# A minibinder against a DUF6966 protein

The starting design is an 85-residue minibinder that lays a loop and part of its third helix against a DUF6966 domain-containing protein from Micromonosporaceae. Nothing here has been measured: structures and effects on binding alike are computed predictions.

Target sequence, possibly one domain of the protein: MTRDGIRGGQQRVDVLLDRLTDAEERLHQLGDGHWANWLARDRARVAQGDAYGLEHLKQAFGGMGSINDAYPQDDGAIGATLADIHRLAAQLLADHQAADGPGVHRSPPR

Starting binder: SAIERLRRRFLKALAKAMEEARNGADNEEVFERLVEFLKENGFDFHPESYNPSGMSKEEFLELLEEMRAWGVRELRGRAEALAAQ

The predicted pose of the binder on its target:
Amino acid sequence: MTRDGIRGGQQRVDVLLDRLTDAEERLHQLGDGHWANWLARDRARVAQGDAYGLEHLKQAFGGMGSINDAYPQDDGAIGATLADIHRLAAQLLADHQAADGPGVHRSPPR
Amino acid sequence: SAIERLRRRFLKALAKAMEEARNGADNEEVFERLVEFLKENGFDFHPESYNPSGMSKEEFLELLEEMRAWGVRELRGRAEALAAQ
Repeated sequence: MTRDGIRGGQQRVDVLLDRLTDAEERLHQLGDGHWANWLARDRARVAQGDAYGLEHLKQAFGGMGSINDAYPQDDGAIGATLADIHRLAAQLLADHQAADGPGVHRSPPR
Repeated sequence: SAIERLRRRFLKALAKAMEEARNGADNEEVFERLVEFLKENGFDFHPESYNPSGMSKEEFLELLEEMRAWGVRELRGRAEALAAQ
């Protein structure tokens, strides 16, 4: 059992989990199982404190064929929710990496 | 420069893919080889959003044109970011 969890504030993690749940429900209602399942897998990882969930979640954004190609930030509530998710994931991952360093492995202080 | 060399290789890869598609090559096979090139060279592309086997030849060629335009923009962005350092 690892002691490493996502660092950078439990309140922001809880907000991210809420946004993911909302986005997943909306994506299923829209018939987009591909992106809904992508978000669901990463929500499970984040809920368990697995920082890889943040890395993989960010991979859904940016580039051709990305989730934000399908649902741009100005595309109503789903676009806005996804933009929030992207921003939160980036902030949490940056804070986590600053605290734990490369490899997401607990290291002695330098 | 490394970006200019990558741009030439990228444009060659797209031109080859388009020629193969025009000559009746299987869309999915052409697409898979191109996706491998993109991944090896750090392009942020999401192949799962496309279904090449379900596309007509004309639709697939349009996709290849879109990928070419996108890749040129990506490389221009990398070059601009490097020049701003």

The site centres on a target loop running from Gly62 to Ser66. The binder's Asp44 and His46 form backbone-to-backbone hydrogen bonds with target Met64, while its Phe45, Tyr50, Met67 and Trp70 gather around that methionine. Binder Ser49 and Tyr50 hydrogen-bond to the backbone of target Gly65, and binder Glu48 rests against His34 on a target helix.

Mutations are always in the binder. Each variant is made from, and compared with, the best design so far, called the parent.

## The binding loop and its supporting helices

What does S49F+Y50D do, given that both original loop residues hydrogen-bond to target Gly65 and Tyr50 also touches Met64? The variant ranks far worse and cannot be placed reliably on the target. Phenylalanine may crowd the close approach to Gly65, while aspartate would put a charge beside the nonpolar side chain of Met64.

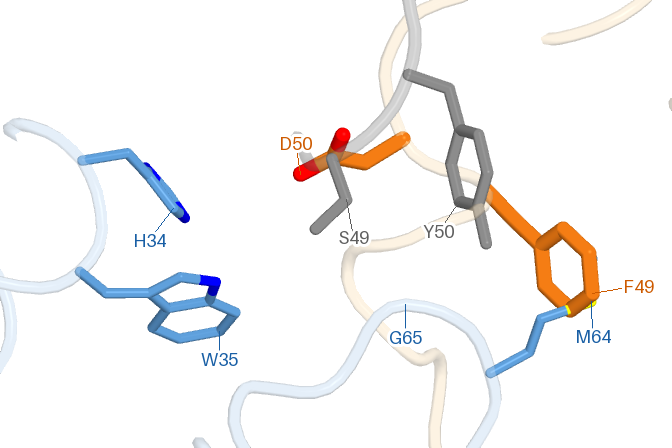
S49F+Y50D is laid onto the parent's pose near target His34, Trp35, Met64 and Gly65, with old side chains gray, new ones orange and target residues blue. Here and below, any dashes link polar atoms that lie close in one sampled model; the description keeps to bonds found in a majority of the models.

Can A13L+N27Q matter when Ala13 in helix 1 and Asn27 in helix 2 have no lasting contact with the target? This variant ranks better and becomes the parent. Neither new residue makes steady contact either, although binder His46 now meets target Trp35. Glutamine suits a helix better than asparagine, and leucine may improve internal packing, so the benefit could come through the binder's fold.

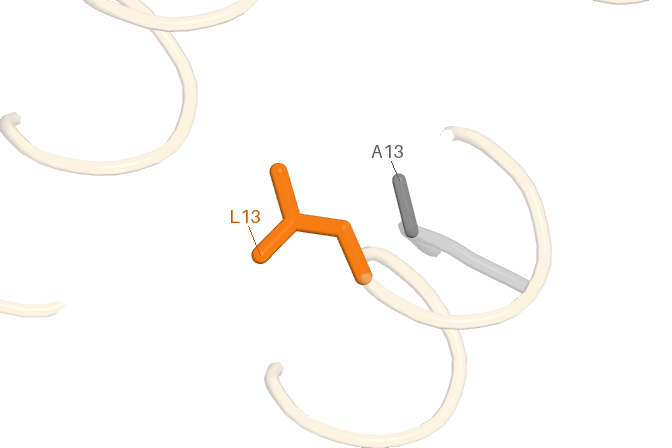
A13L is shown with no target residue near enough to draw.

How does Y50F+L63A fare? Binder Tyr50 lies against target Met64 and Gly65 and hydrogen-bonds to the latter's backbone, while Leu63 in helix 3 only grazes Met64. Binding is predicted to be much weaker. Phe50 keeps the packing but loses the hydrogen bond, and Ala63 still brushes Met64. The missing hydroxyl is a plausible cause, though shortening Leu63 could also loosen the binder's core.

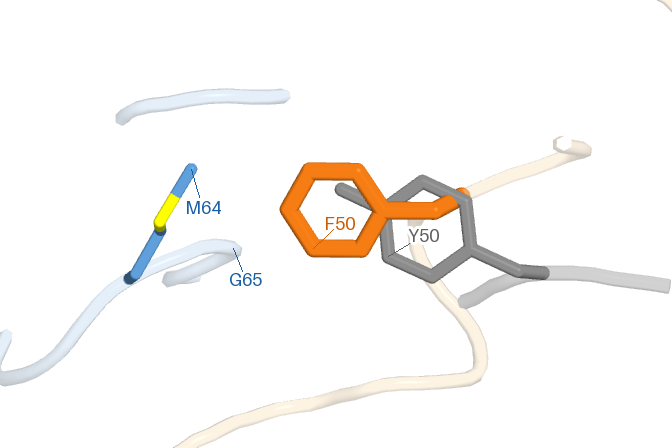
Y50F is shown beside target Met64 and Gly65.

What follows from D44L+S49A? In the parent, Asp44 touches target Gly62 and Gly63 and pairs with the Met64 backbone, while Ser49 hydrogen-bonds to target Gly65. The variant is predicted to bind much more tightly, so both mutations join A13L+N27Q in the new parent. Leu44 keeps the old contacts and also reaches target Gln59, while Ala49 stays against Gly65 without the hydrogen bond. Leucine probably covers this glycine-rich surface more easily than a carboxylate, which is costly to strip of water, but either mutation may contribute.

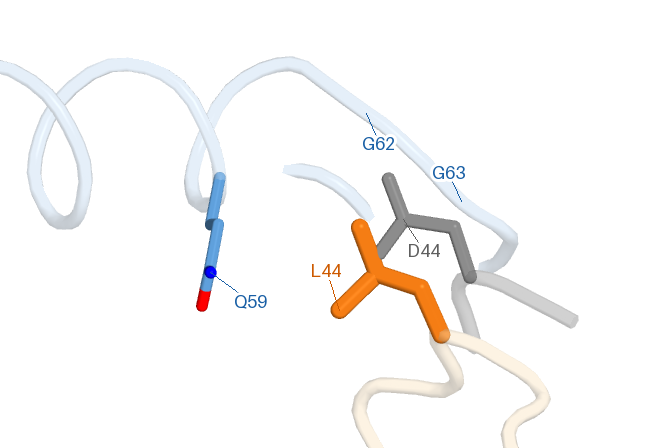
D44L is shown against target Gln59, Gly62 and Gly63.

## Around target Gly63 and Met64

What happens with L44M+W70L, where Leu44 covers target Gln59, Gly62 and Gly63 and Trp70 leans on target Met64? It ranks far below the parent, with no dependable model of the complex. Both replacements are hydrophobic, which suggests that shape matters too: methionine is more flexible than leucine, and leucine offers much less surface than tryptophan.

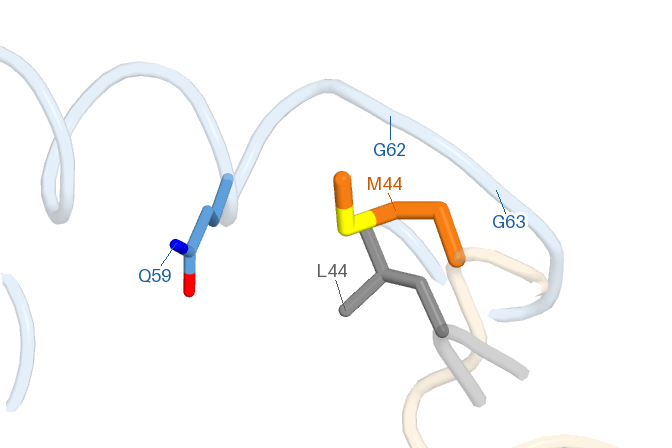
L44M is shown with target Gln59, Gly62 and Gly63.

And how does L44Q+W70F affect those same contacts? Predicted binding is much weaker. Gln44 adds hydrogen bonds to the backbone of target Gln59 and Gly62 but no longer packs against Gln59, and Phe70 touches target Gly63 and Met64. The new bonds may not repay the cost of burying a polar amide, or the smaller ring may shelter Met64 less well.

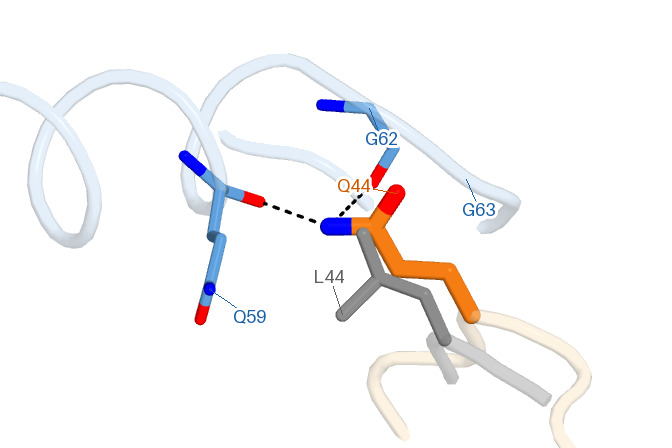
L44Q is shown next to target Gln59, Gly62 and Gly63.

## Between the target's loop and its tryptophans

What is the effect of H46K+E62K? Binder His46 now nestles against target Trp35, Trp38, Gly65 and Ser66 and hydrogen-bonds to the backbone of Gln59, Gly62 and Met64. Binder Glu62, in helix 3, has no regular target partner. The pair ranks far worse. Lys46 bonds to the backbone of target Gln59, Phe61 and Met64 but misses both tryptophans. Binder Glu48 picks up Trp38, while Leu44 loses Gln59 and Tyr50 loses Met64. A flexible, charged chain seems a poor substitute for the compact ring.

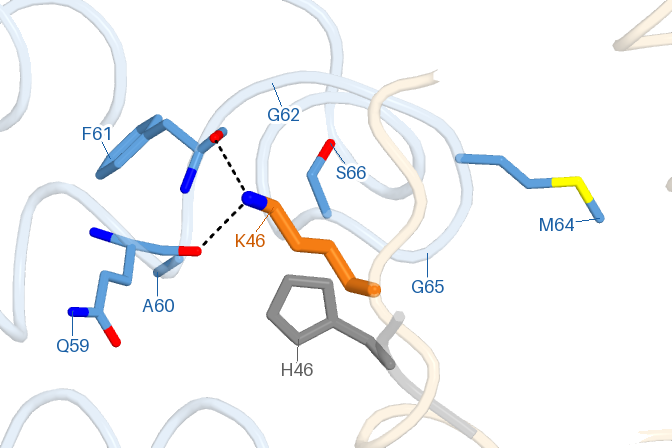
H46K is shown among target Gln59, Phe61, Gly62, Met64, Gly65 and Ser66.

Where does A49D+Y50F land, changing both the alanine that touches target Gly65 and the tyrosine that hydrogen-bonds to it? It is predicted to bind far more weakly, and no trustworthy bound arrangement emerges. Aspartate would bring a charge close to the target backbone, and phenylalanine again lacks the hydroxyl. Either could be responsible.

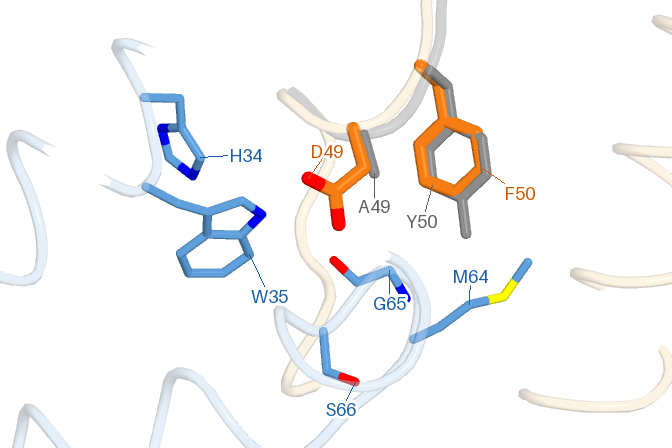
A49D+Y50F is laid onto the parent's pose near target His34, Trp35, Met64, Gly65 and Ser66.

What about H46K+K57P, which replaces the histidine beside the target's tryptophans along with a helix 3 lysine that has no steady target contact? The ranking is much worse than the parent's. Lys46 keeps histidine's hydrogen-bond partners, target Gln59, Gly62 and Met64, yet loses Trp35 and Trp38. Once more, binder Glu48 gains Trp38 and Leu44 leaves Gln59. This suggests that hydrogen bonds alone cannot replace the ring's packing, although proline may also disturb the helix.

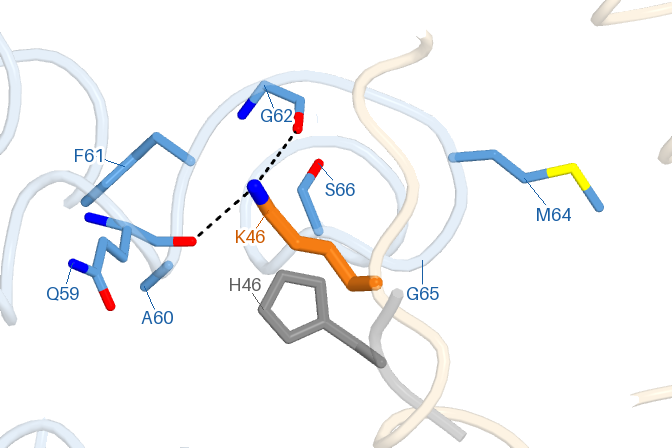
H46K is shown with target Gln59 through Gly62 and Met64 through Ser66.

How does H46V+E66N compare, altering the same histidine and a helix 3 glutamate that rests on target Met64? Much weaker binding is predicted, and the binder's position becomes uncertain. Valine has no side-chain hydrogen bonding and may be too short to reach the target's tryptophans. Asparagine could also cover Met64 less well and weaken the helix.

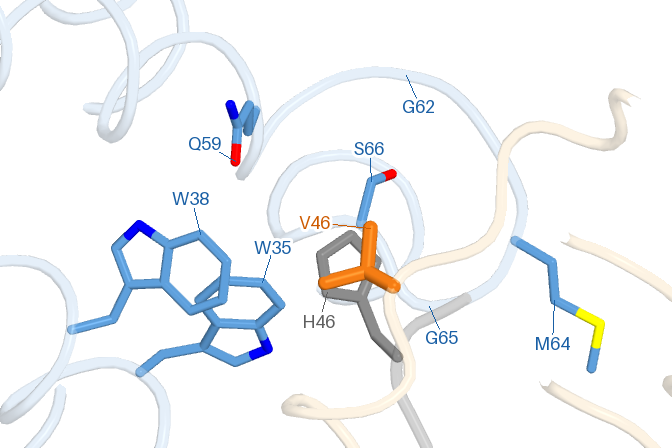
H46V is shown near target Trp35, Trp38, Gln59, Gly62 and Met64.

What comes of H46K+L63F, which changes that histidine and the leucine at the fringe of target Met64? This combination ranks far worse and yields no reliable complex. Lysine presumably brings the same drawbacks as before, and the bulkier phenylalanine may strain the binder's internal packing.

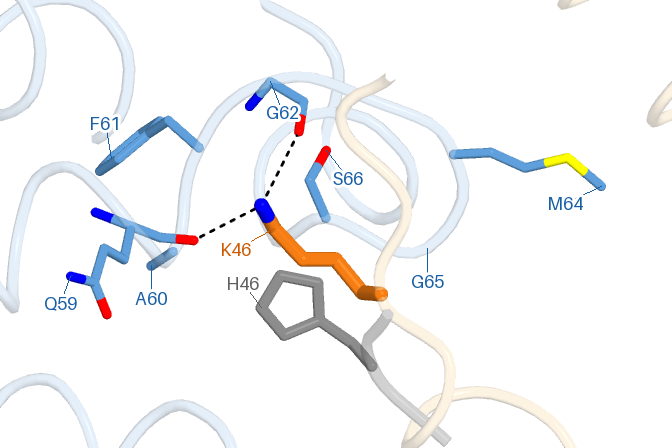
H46K is shown alongside target Gln59, Ala60, Phe61, Gly62 and Met64.

## Helix 3 facing target Met64

Does E66D+M67Q shift the ranking, given that both original residues lie against target Met64? It ranks far worse. Asp66 and Gln67 still touch the methionine, but binder Leu44 loses its backbone hydrogen bond to it. A shorter acid and a polar amide probably make a poorer pocket, which may move Met64 out of line with the binder's loop.

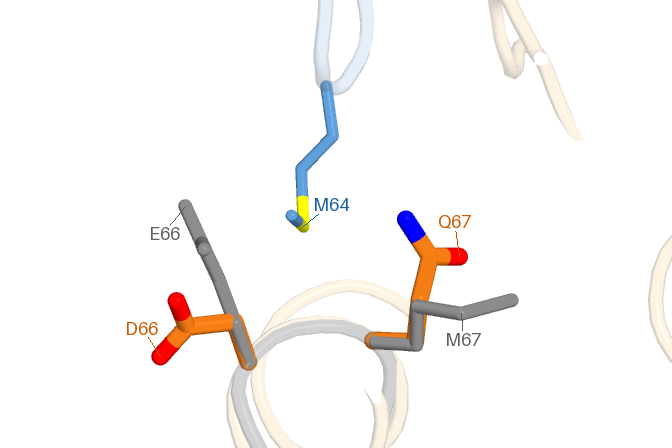
E66D+M67Q is shown at target Met64, with the parent laid onto the variant's pose.

What does G42S+E66K bring, when loop residue Gly42 has no persistent target contact and Glu66 borders target Met64? The variant is expected to bind much more weakly, with no well-defined placement. Reversing the charge at position 66 may unsettle the pocket, or the loop may need a backbone shape that glycine adopts more readily than serine.

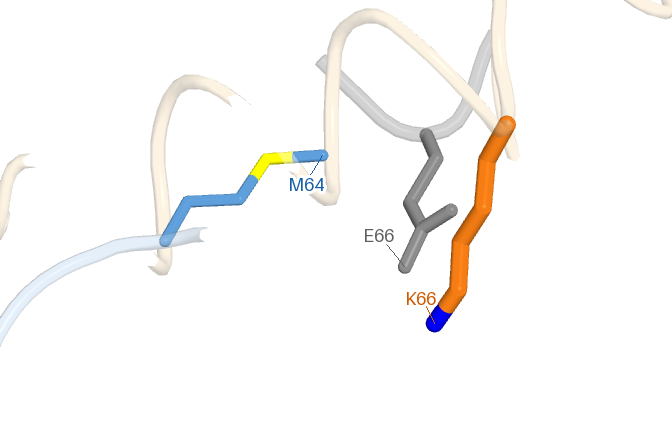
E66K is shown by target Met64, with the variant laid onto the parent's pose.

How does the design respond to L44T+M67E, which replaces the leucine over target Gln59, Gly62 and Gly63 and the methionine against target Met64? It falls far below the parent in rank, and its contacts cannot be assigned with confidence. Threonine offers less nonpolar surface than leucine, and glutamate would put a charge into a hydrophobic contact, so both are plausible causes.

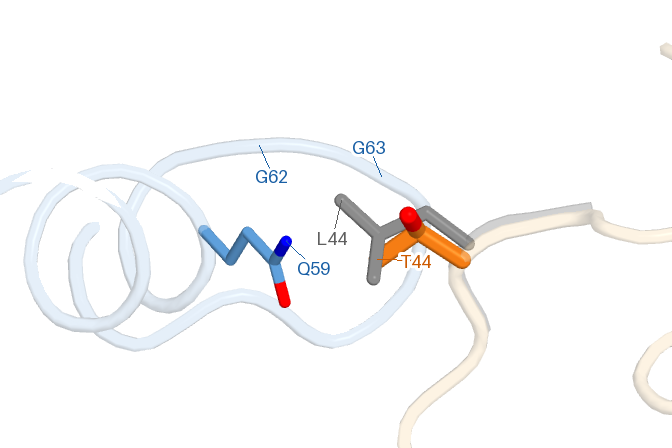
L44T is laid onto the parent's pose beside target Gln59, Gly62 and Gly63.

## The edges of the site

What results from A49Y+W70M, with Ala49 touching target Gly65 and Trp70 flanking target Met64? The prediction is for much weaker binding, without a settled bound position. Tyrosine may be too large for position 49, as phenylalanine may have been earlier, and methionine gives up the broad ring beside Met64.

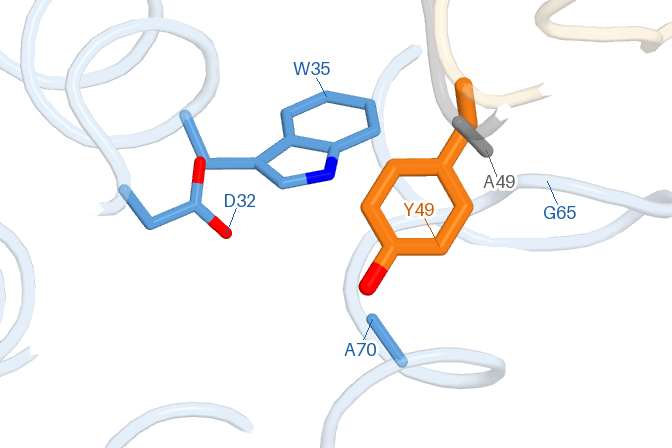
A49Y is shown with target Asp32, Trp35, Gly65 and Ala70.

Where does L44V+E48R rank, given that Leu44 spans target Gln59, Gly62 and Gly63 and Glu48 meets target His34? It ranks far worse. Val44 and Arg48 keep the same partners, including the backbone bond to target Met64, so the contacts do not explain the drop. Valine's shorter reach or the reversed charge near His34 might matter.

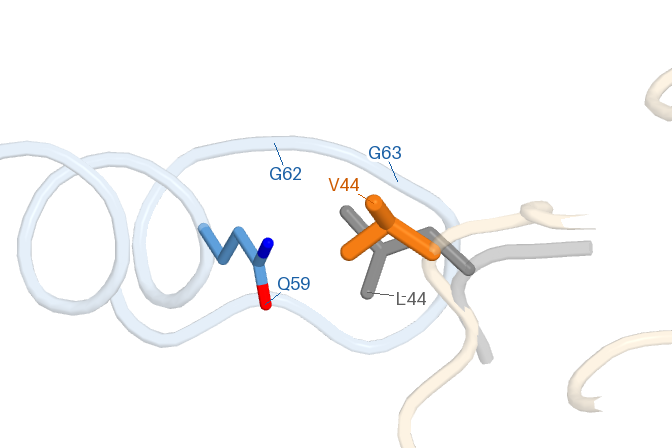
L44V is shown facing target Gln59, Gly62 and Gly63.

## The interface as a whole

The best design carries A13L+N27Q+D44L+S49A. It ranks far better than the starting design, and its interface is predicted with confidence.

Final binder: SAIERLRRRFLKLLAKAMEEARNGADQEEVFERLVEFLKENGFLFHPEAYNPSGMSKEEFLELLEEMRAWGVRELRGRAEALAAQ

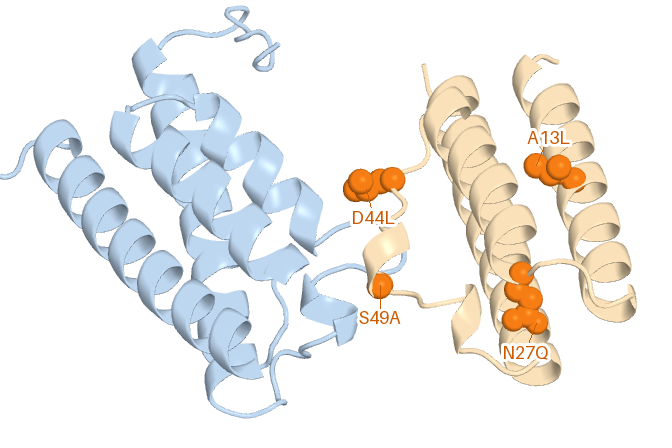
The final complex has the target in pale blue and the binder in pale orange, with side chains that differ from the start as orange spheres.

The predictions favor a binder that hydrogen-bonds to the backbone of the target's loop while enclosing its Met64. Because every mutation comes paired with another, the preference at any single position remains an inference.

In the binder's loop, they favor leucine at 44 to cover target Gln59, Gly62 and Gly63, and histidine at 46 to combine hydrogen bonding with ring packing against target Trp35 and Trp38. Both positions also pair with the Met64 backbone. Position 49 does best small and neutral, as alanine, and position 50 as tyrosine, whose hydroxyl can reach the backbone of target Gly65. Binder Glu48 is retained against target His34, and binder Phe45, Glu66, Met67 and Trp70 complete the largely hydrophobic enclosure of Met64, though Phe45 is never varied. Away from the interface, Leu13 and Gln27 may support the fold.

The predictions disfavor variants with lysine or valine at 46, bulk or charge at 49, no hydroxyl at 50, or a shorter, more polar or more flexible substitute for Leu44. The same holds for shortening Glu66, reversing the charge at 48 or 66, making position 67 polar or shrinking Trp70. Keeping the same contact partners, or even adding hydrogen bonds, does not guarantee that predicted binding is preserved.